A tryptophan, close to a cysteine and flanked by tyrosines, marks the site this 92-residue minibinder is modelled against. The target is peptide-methionine (S)-S-oxide reductase from Saccharomycetales, an enzyme that repairs oxidized methionine. All structures here are predicted, and every binding outcome is inferred from them rather than measured.

Target sequence: MSQKRPTSLRFITSFPRFPKRSFFTMPVVSSLISSNIKKSPQDKVVTVAGGCFWGLEYIYKMHFKDRIVDTQVGFANGNLSNPTYKEVCQGLTYHAEVLQIAYNPEVISYKELIDFFFLVHDPTQDDGQGPDIGTQYRSAVFYLDEEEKEIAEQSLAETQKKWFPHHEIVTQVEKLTSYWDAEDYHQEYLIKNADGYHCPTHVLRTEPKAISV

Starting binder: MPRRLSPRERAAIRALQEAQREAMRARRSRDFGPAAFERLRRAFERAIRYVDRVPGRKDREFWDDLYMRFAVALDNIEDYIEREERRRRRRR

In silico complex, binder last:
């Protein structure tokens, strides 16, 4: 998997240094589902990456409202256990910024949530989303089992044909292997900070992407 | 309603959004010549200065994260532009 070169930290004068040699960790077993996400036993969780998780969380919550149960934002499938946001920002962990969505399958389907995912970000941009560049902003669906994989691949193929006939969807459809919650102050960021930073590509697509864009 | 941003916080967000717009413009146009590079660098440096000057201890972690995010983005933009400049010179 291609990754961006590590960046210099020339503008990060007040931040703690990334601990390059620190392996003083007890084994921390990654949970594949957020321990903080509110859900009942019958609820399922979908994990998606589509750029900055602040905007992705916001558009899902505003669109679905009470048709979904809860959300959490975090990091998935990278090479560092229990990362901080600052560590992921370095672009060296291979974590994707992700949204987890708890849903009741009697109310809404996995397919509907994945179909929406492809329409609320740019799935044709490699290793980034809009102005945000880096593997942490990549487009991905992180599935839990073969049924989810098949549905995600079906959604991708249908979306490719109908919505992106002139641009290749580069979304990774991968098995979820690790998940870590982002710090609490990232949760519901745009709900808590209405005038905050918005990713310009987090808007619902209503027509196929034209060849010239 | 969540907490409202202070005037300084709003100014920092607007500066970040301006840097975002410059980055999107450069990507869409594929214009990475010296003038475009200077506009990108100036916009990101300005945004980072606004973020660095936001007062307040309550939300400092959030503003430090924004600072980090855009400092890394600036480094990535400079690396990308330098690589494109080398490619253009080799084609002469």
């Amino acid at each position: 998997m291609s990754q961006k070169r590590p960046t210099s930290l020339r503008f990060i004068t007040s931040f703690p240094r990334f601990p390059k040699r620190s392996f003083f960790t007890m084994p921390v077993v990654s949970s594949l589902i957020s321990s903080n996400i509110k859900k009942s036993p019958q609820d399922k969780v979908v994990t998606v990456a589509g750029g900055c998780f602040w905007g992705l969380e916001y558009i899902y919550k505003m669109h679905f409202k009470d048709r979904i149960v809860d959300t959490q934002v975090g990091f998935a499938n990278g090479n560092l256990s229990n990362p901080t946001y600052k560590e992921v920002c370095q672009g060296l962990t291979y974590h994707a910024e992700v949204l987890q969505i708890a849903y009741n399958p009697e109310v809404i389907s996995y397919k509907e949530l994945i179909d929406f995912f492809f329409l609320v970000h740019d799935p044709t941009q490699d290793d980034g989303q809009g102005p945000d560049i880096g593997t942490q902003y990549r487009s991905a669906v992180f599935y839990l089992d073969e049924e989810e994989k098949e549905i995600a691949e079906q959604s991708l193929a249908e979306t490719q044909k109908k919505w992106f006939p002139h641009h290749e969807i580069v979304t990774q459809v991968e098995k979820l292997t690790s998940y870590w919650d982002a710090e609490d102050y990232h949760q519901e960021y745009l709900i808590k900070n209405a005038d905050g930073y918005h990713c310009p590509t987090h808007v619902l697509r209503t027509e196929p992407k034209a060849i010239s864009v | 309603m969540p907490r409202r941003l202070s005037p300084r916080e709003r100014a920092a967000i607007r500066a970040l959004q301006e840097a975002q717009r410059e980055a999107m413009r450069a990507r869409r146009s594929r214009d990475f010549g010296p003038a475009a590079f200077e506009r990108l660098r100036r916009a990101f440096e300005r945004a980072i200065r606004y973020v660095d000057r936001v007062p307040g201890r309550k939300d400092r972690e959030f503003w430090d994260d924004l600072y980090m995010r855009f400092a890394v983005a600036l480094d990535n933009i400079e690396d990308y532009i330098e690589r494109e400049e080398r490619r253009r010179r080799r084609r002469r």

At the start, the binder's third helix lays Phe62 and Leu66 against that tryptophan, target Trp54. Its first helix crosses the target loops carrying Pro131 and Tyr197, and its N-terminal loop runs past target Lys192 and Asp195. Each design makes one swap in the template, meaning the best binder so far, which is initially the starting sequence.

## Design 1: Arg3 to Ser

Were the binder to swap arginine 3 to serine, the predicted result would be weaker binding. In the template, this loop residue makes a backbone-to-backbone hydrogen bond with target Lys192. The serine variant cannot be placed reliably on the target. Serine has the same backbone groups, so that bond alone does not explain the loss.

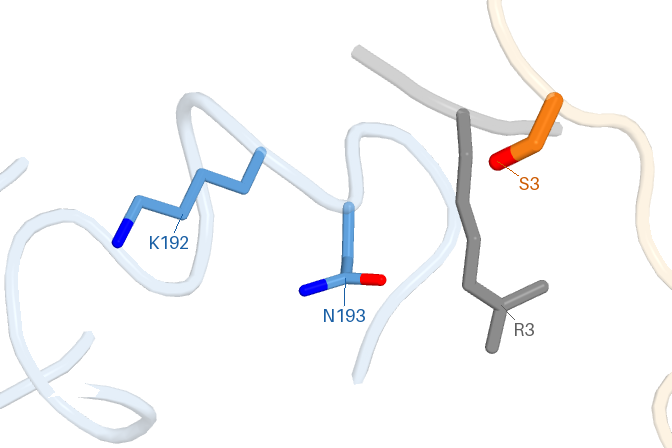
Arginine 3 to serine, overlaid on the template's pose, with the old side chain in gray, the new one in orange and target Lys192 and Asn193 in blue. In every panel, a dashed line is a polar contact in that particular model; the text counts only contacts that most of the models share.

## Design 2: Asp75 to Glu

Predicted affinity after swapping aspartate 75 to glutamate stands about level with the template's. The aspartate, on the third helix, only grazes target Leu9 and Phe11, and the longer glutamate finds no lasting partner. Binder Val72 picks up a contact with target Gln90, to no evident benefit, and the template stays.

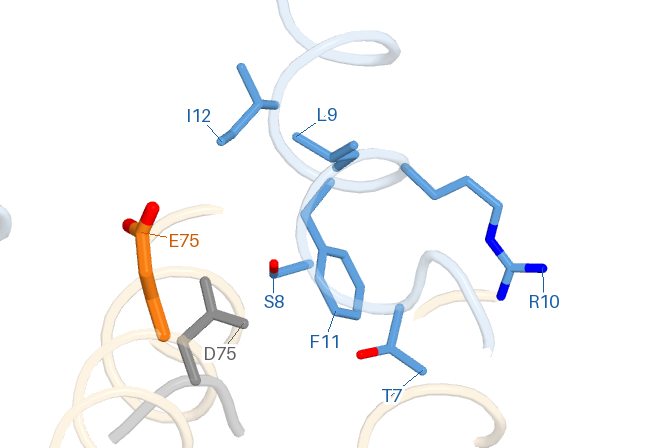
Aspartate 75 to glutamate, beside target residues Thr7 through Ile12.

## Design 3: Asn76 to Arg

With asparagine 76 changed to arginine, the binder likely ranks below the template in predicted binding. The asparagine, also on the third helix, brushes target Ile133, whereas the arginine variant has no dependable placement. A long, charged side chain may be hard to fit beside that hydrophobic residue. The swap is dropped.

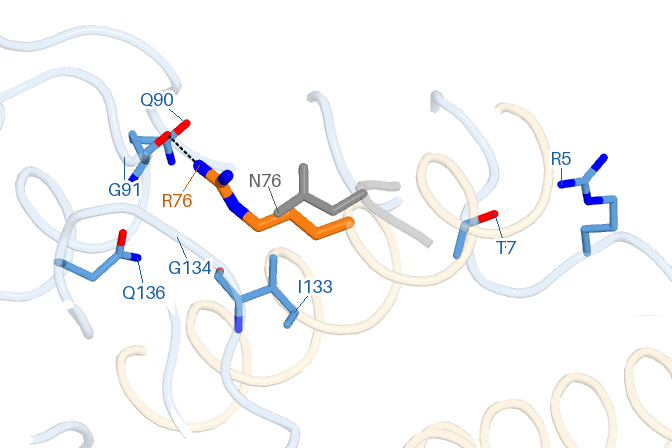
Asparagine 76 to arginine, with target residues including Gln90, Ile133 and Gln136.

## Design 4: Ala73 to Gln

The alanine 73 to glutamine variant shows greatly improved binding in the predictions. Alanine makes no consistent contact from this third-helix position. Glutamine reaches target Ile133, resting against it and hydrogen bonding to its backbone. Its length and terminal amide plausibly suit a loop that offers both a nonpolar side chain and an available backbone partner.

The binder also shifts on the target. Its Phe62 now meets target His186, its Val72 meets target Gln90, and its Arg69 hydrogen bonds to target Tyr85. Binder Met68 and Arg69 let go of target Phe15 and Tyr197, respectively. Some of the gain may come from this reseating. The design becomes the template.

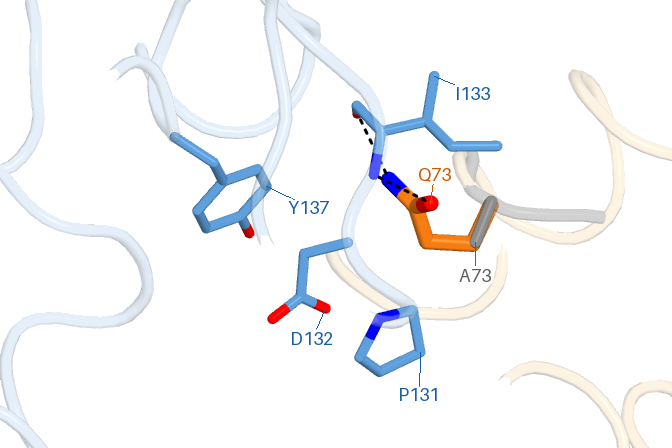
Alanine 73 to glutamine, with target Pro131, Asp132, Ile133 and Tyr137.

## Design 5: Asp75 to Glu, with Gln73

The aspartate 75 to glutamate variant of the new template is predicted to engage the target about as strongly as its parent. In the shifted pose, the aspartate lies against target Leu9 and forms a salt bridge with target Arg17. Glutamate gives up both and merely skims target Arg10, which suggests those contacts contribute little. Asp75 stays.

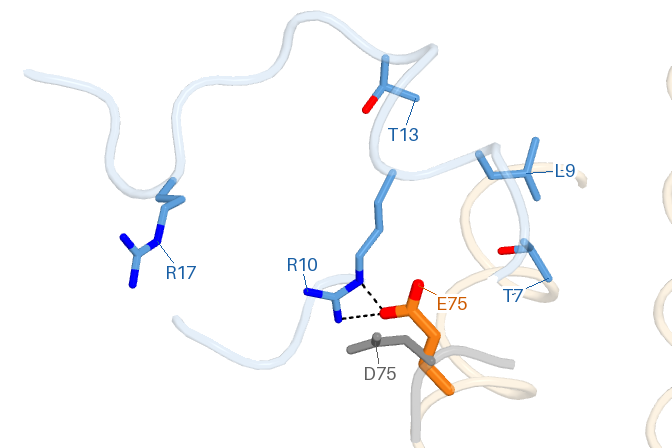
Aspartate 75 to glutamate, with target residues including Leu9, Arg10 and Arg17.

## Design 6: Gln20 to Leu

Once glutamine 20 is swapped to leucine, binding is expected to fall sharply relative to the template. From the first helix, the glutamine nestles among target Pro131, Tyr197 and Pro200, hydrogen bonding to Tyr197 and the backbone of His198. The leucine variant yields no trustworthy pose and is discarded. Either the missing hydrogen bonds or leucine's branched shape could be responsible, and this design alone cannot separate them.

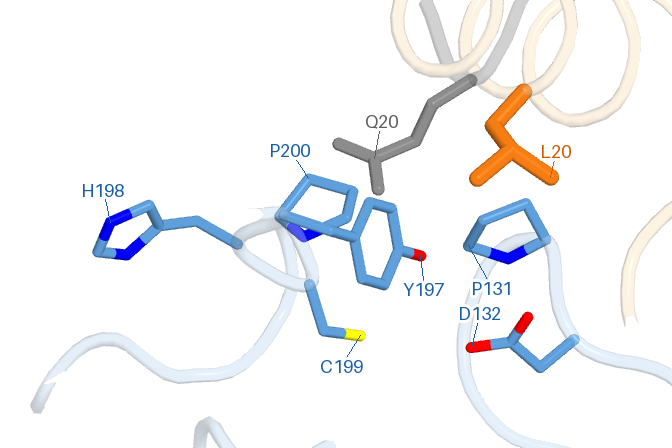
Glutamine 20 to leucine, among target residues including Pro131, Tyr197, His198 and Pro200.

## Design 7: Arg60 to Glu

Were arginine 60 changed to glutamate, the computed result would be a large loss of binding. The arginine, on the third helix, lightly touches target Gln3, and glutamate holds no contact. Elsewhere, binder Met24 leaves target Pro200 and binder Phe62 leaves target His186, although binder Asp64 gains a salt bridge to target Lys86. Reversing the charge may disturb how the helix sits, but the contacts do not explain so large a drop. Arg60 stays.

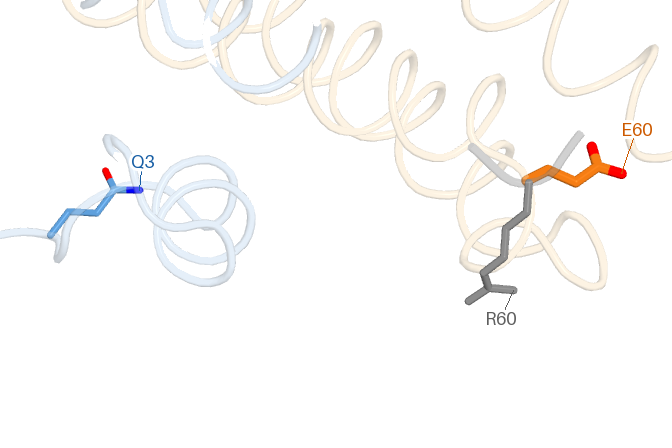
Arginine 60 to glutamate, with target Gln3.

## Design 8: Ala23 to Arg

Modelled affinity after swapping alanine 23 to arginine stands far below the template's. The alanine's methyl group, on the first helix, sits directly against target Pro131. With arginine, the binder's position becomes uncertain. The helix probably passes too close to this target loop to make room for a large, charged side chain, and the template keeps alanine.

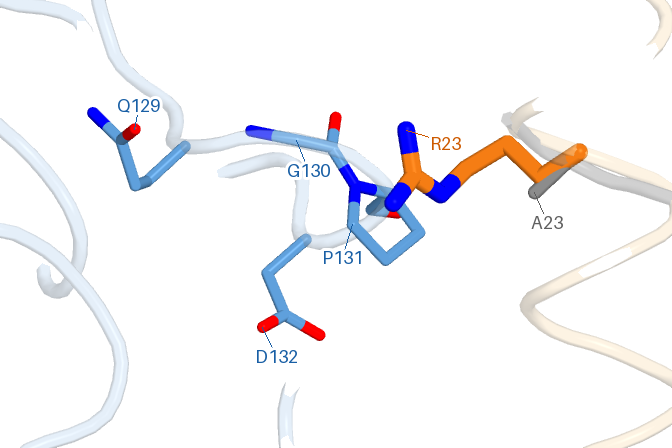
Alanine 23 to arginine, overlaid on the template's pose beside target Gln129 through Asp132.

## Design 9: Glu61 to Ser

With glutamate 61 changed to serine, the binder is predicted to rank alongside the template. Either residue leans on target Tyr185 from the third helix, so that contact seems to need neither length nor charge. Small changes elsewhere, including a salt bridge from binder Asp64 to target Lys86, bring no net advantage. The swap is not kept.

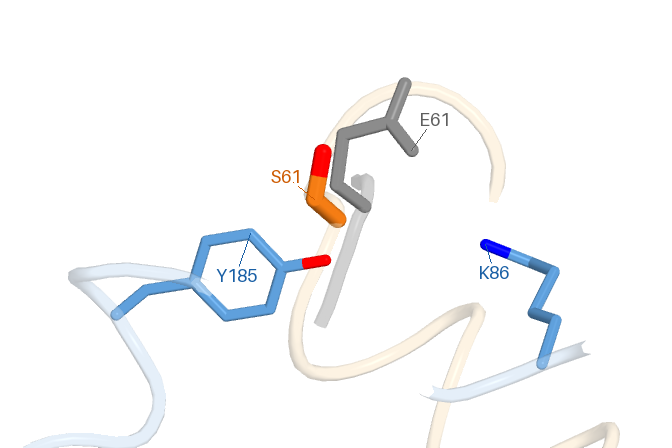
Glutamate 61 to serine, with target Lys86 and Tyr185.

## Design 10: Gln20 to Ala

The glutamine 20 to alanine variant shows improved predicted binding. Alanine loses the glutamine's hydrogen bonds but still fits against target Pro131, Tyr197 and Pro200. Binder Gln17, a helical turn away, takes over the bond to the backbone of target His198. Binder Arg3 gains a hydrogen bond to target Asn193, while binder Arg69 loses one to target Tyr137.

Since alanine does well without an amide, leucine's problem is more likely its shape. The recess appears to favor a small residue, tolerate a slender, flexible one and exclude leucine's branched bulk. This design, carrying Ala20 and Gln73, becomes the template.

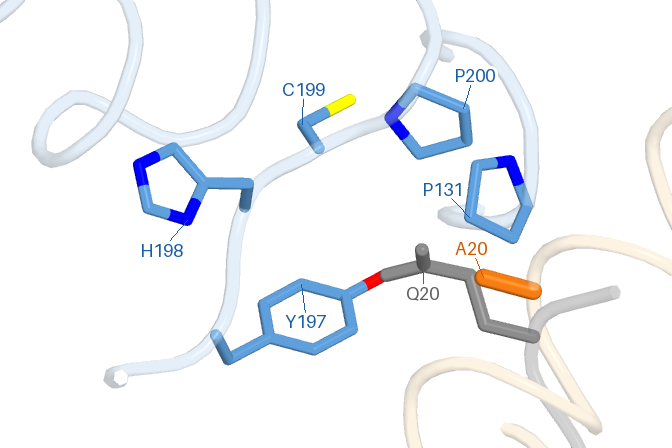
Glutamine 20 to alanine, with target Pro131 and Tyr197 through Pro200.

## Design 11: Asp64 to Ser

The aspartate 64 to serine variant is modelled as engaging the target about as strongly as the template does. On the third helix, a glancing contact with target Lys86 becomes a hydrogen bond, while binder Arg3 loses its bond to target Asn193. These changes may cancel, or both may be minor. The template is unchanged.

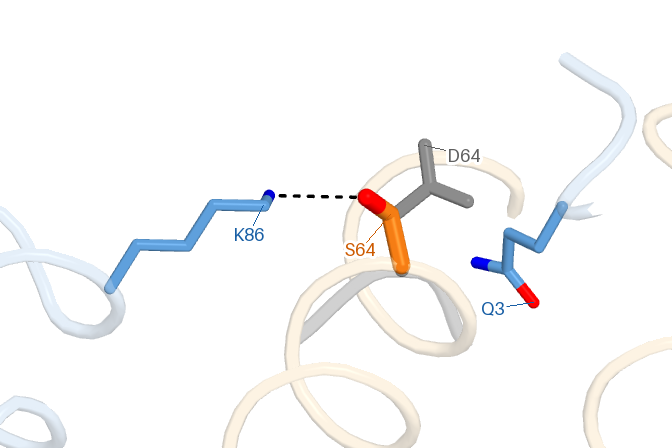
Aspartate 64 to serine, with target Gln3 and Lys86.

## Design 12: Gln17 to Glu

Once glutamine 17 is changed to glutamate, binding is expected to decrease relative to the template. Both versions of this first-helix residue contact target Tyr197 and hydrogen bond to the backbone of His198, so the local contacts leave the loss unexplained. A charged group may pay more than a neutral amide to shed water here. Among other shifts, binder Phe62 loses target His186 and binder Met24 trades target Thr201 for Pro131. Gln17 stays.

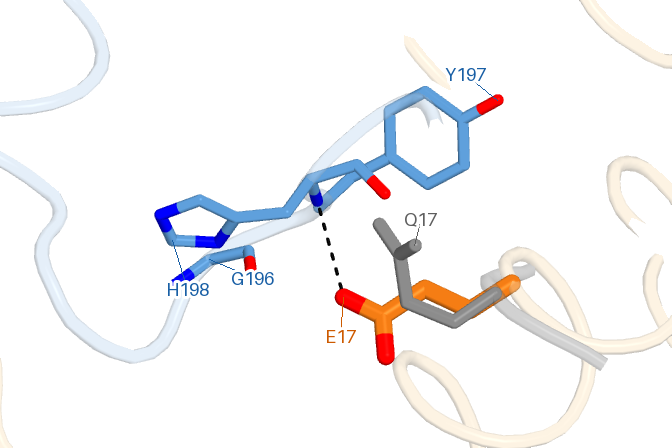
Glutamine 17 to glutamate, with target Gly196, Tyr197 and His198.

## Design 13: Asp75 to Glu, with Ala20 and Gln73

Were this template to swap aspartate 75 to glutamate, predicted binding would hardly change. The aspartate now has no stable partner, and glutamate only brushes target Thr13. Binder Arg30 gains a hydrogen bond to the backbone of target Val213, without apparent effect. Across the templates tried, the two acids look interchangeable, and aspartate remains.

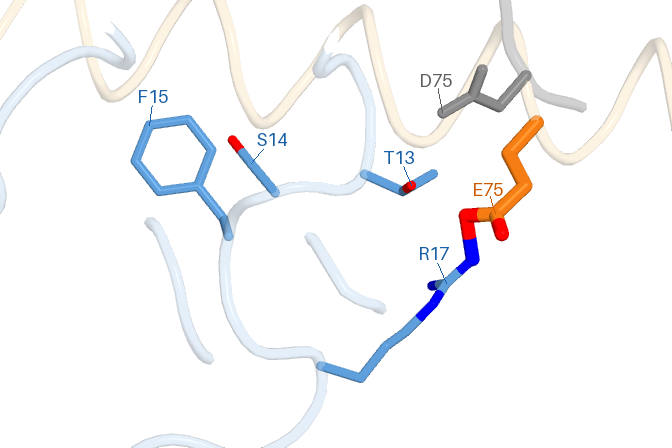
Aspartate 75 to glutamate, with target Thr13, Ser14, Phe15 and Arg17.

## Design 14: Ile77 to Phe

Computed affinity after swapping isoleucine 77 to phenylalanine stands roughly level with the template's. Isoleucine makes no persistent contact from the third helix, whereas the larger ring reaches target Ile133. Binder Arg27 also leaves target Gln125 and gains bonds to target Asp127 and the Gly130 backbone. Added contact does not by itself improve the prediction, and the swap is set aside.

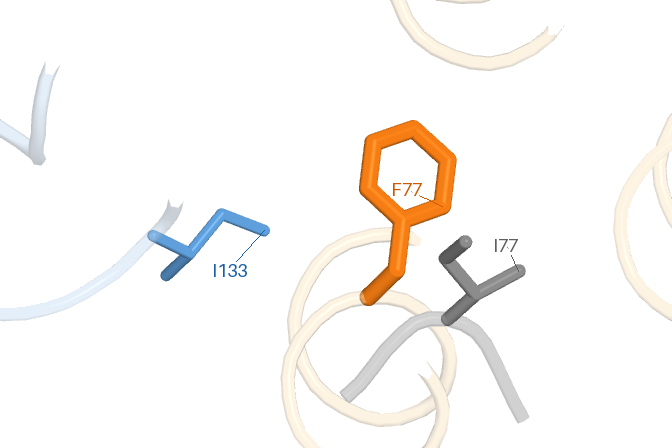
Isoleucine 77 to phenylalanine, with target Ile133.

## Design 15: Leu5 to Arg

With leucine 5 changed to arginine, the binder is expected to rank below the template. Leucine rests on target Asp195 from the N-terminal loop. Arginine keeps that contact, adds a salt bridge to it and hydrogen bonds to target Asn193. However, binder Arg3 loses its bonds to target Lys192 and Asn193, and binder Phe62 loses target Tyr185. The new charge pair may pull the loop out of a more useful arrangement. Leu5 stays.

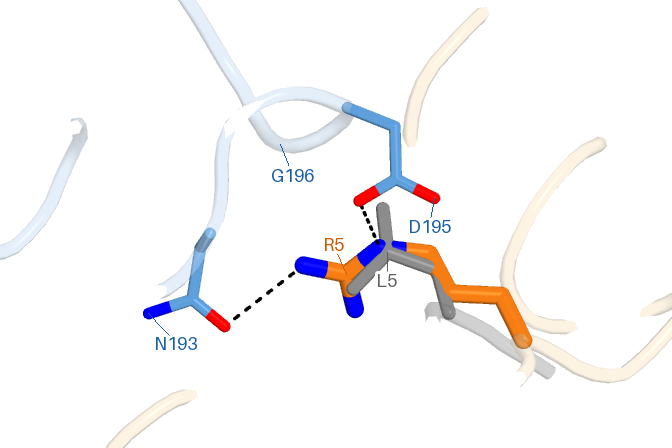
Leucine 5 to arginine, with target Asn193, Asp195 and Gly196.

## Design 16: Phe44 to Tyr

The phenylalanine 44 to tyrosine variant shows essentially unchanged binding in the model. From the second helix, either ring only just reaches target Pro131, and the added hydroxyl finds no target partner. The position looks peripheral, and the swap is not carried forward.

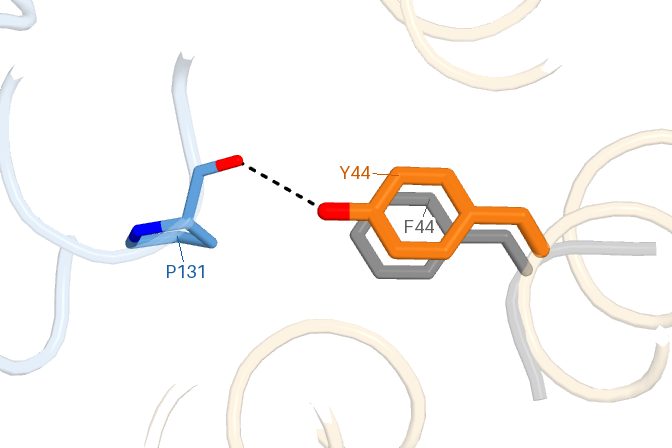
Phenylalanine 44 to tyrosine, with target Pro131.

## Design 17: Asp65 to Asn

The aspartate 65 to asparagine variant is predicted to engage the target less strongly than the template. On the third helix, the aspartate sits among target Tyr85, Tyr185 and His186, hydrogen bonding to Tyr185 and His186 and forming a salt bridge with Lys86. Asparagine retains only the Tyr85 contact. Binder Phe62 also slips off target Trp54, and binder Arg3 loses its hydrogen bonds. The carboxylate seems to organize this region, outweighing any repulsion from nearby target Glu183. Asp65 stays.

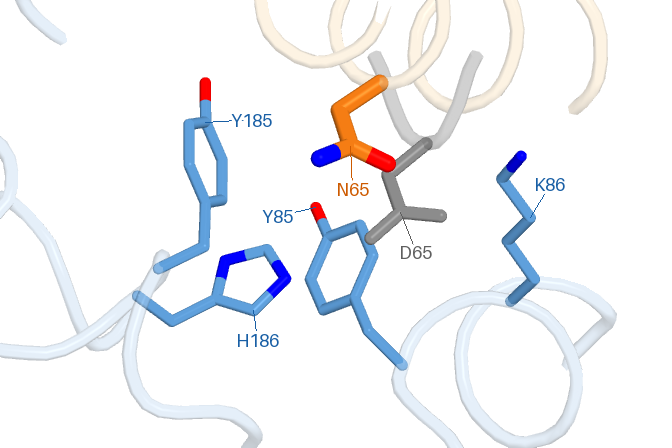
Aspartate 65 to asparagine, with target Tyr85, Lys86, Tyr185 and His186.

## What the predictions favor

The best overall is design 10, which combines alanine 73 to glutamine with glutamine 20 to alanine. Its predicted binding is far better than the starting binder's, and its interface is modelled with confidence.

Final binder: MPRRLSPRERAAIRALQEAAREAMRARRSRDFGPAAFERLRRAFERAIRYVDRVPGRKDREFWDDLYMRFAVQLDNIEDYIEREERRRRRRR

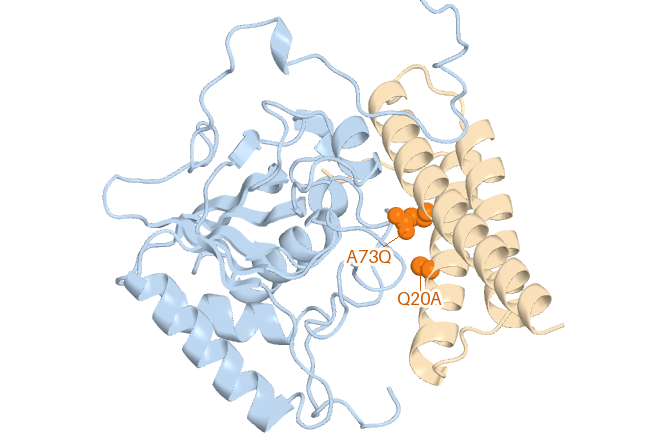
The final complex, with the target in pale blue, the binder in pale orange and the changed side chains, Ala20 and Gln73, as orange spheres.

On the binder's third helix, the predictions favor glutamine at 73, long enough to reach the backbone of target Ile133, and aspartate at 65, facing target Lys86, Tyr185 and His186. Around them, binder Phe62 and Leu66 cover target Trp54, binder Phe70 meets target Tyr197, and binder Arg69 pairs with target Asp132. Those residues are never swapped, so their roles rest on the modelled structure alone.

On the first helix, the predictions favor small side chains at 20 and 23, against target Pro131, and a neutral amide at 17, beside the target's His198 backbone. In the binder's N-terminal loop, they favor keeping Arg3 and Leu5, along with the backbone bond to target Lys192.

The binder swaps to avoid most are leucine at 20, arginine at 23 and charge reversal at 60. Serine at 3, arginine at 5 or 76, glutamate at 17 and asparagine at 65 also lower predicted binding. The swaps tried at 44, 61, 64, 75 and 77 make little difference, suggesting that this target rewards a close fit to its loops and an intact polar network more than extra contacts at the rim.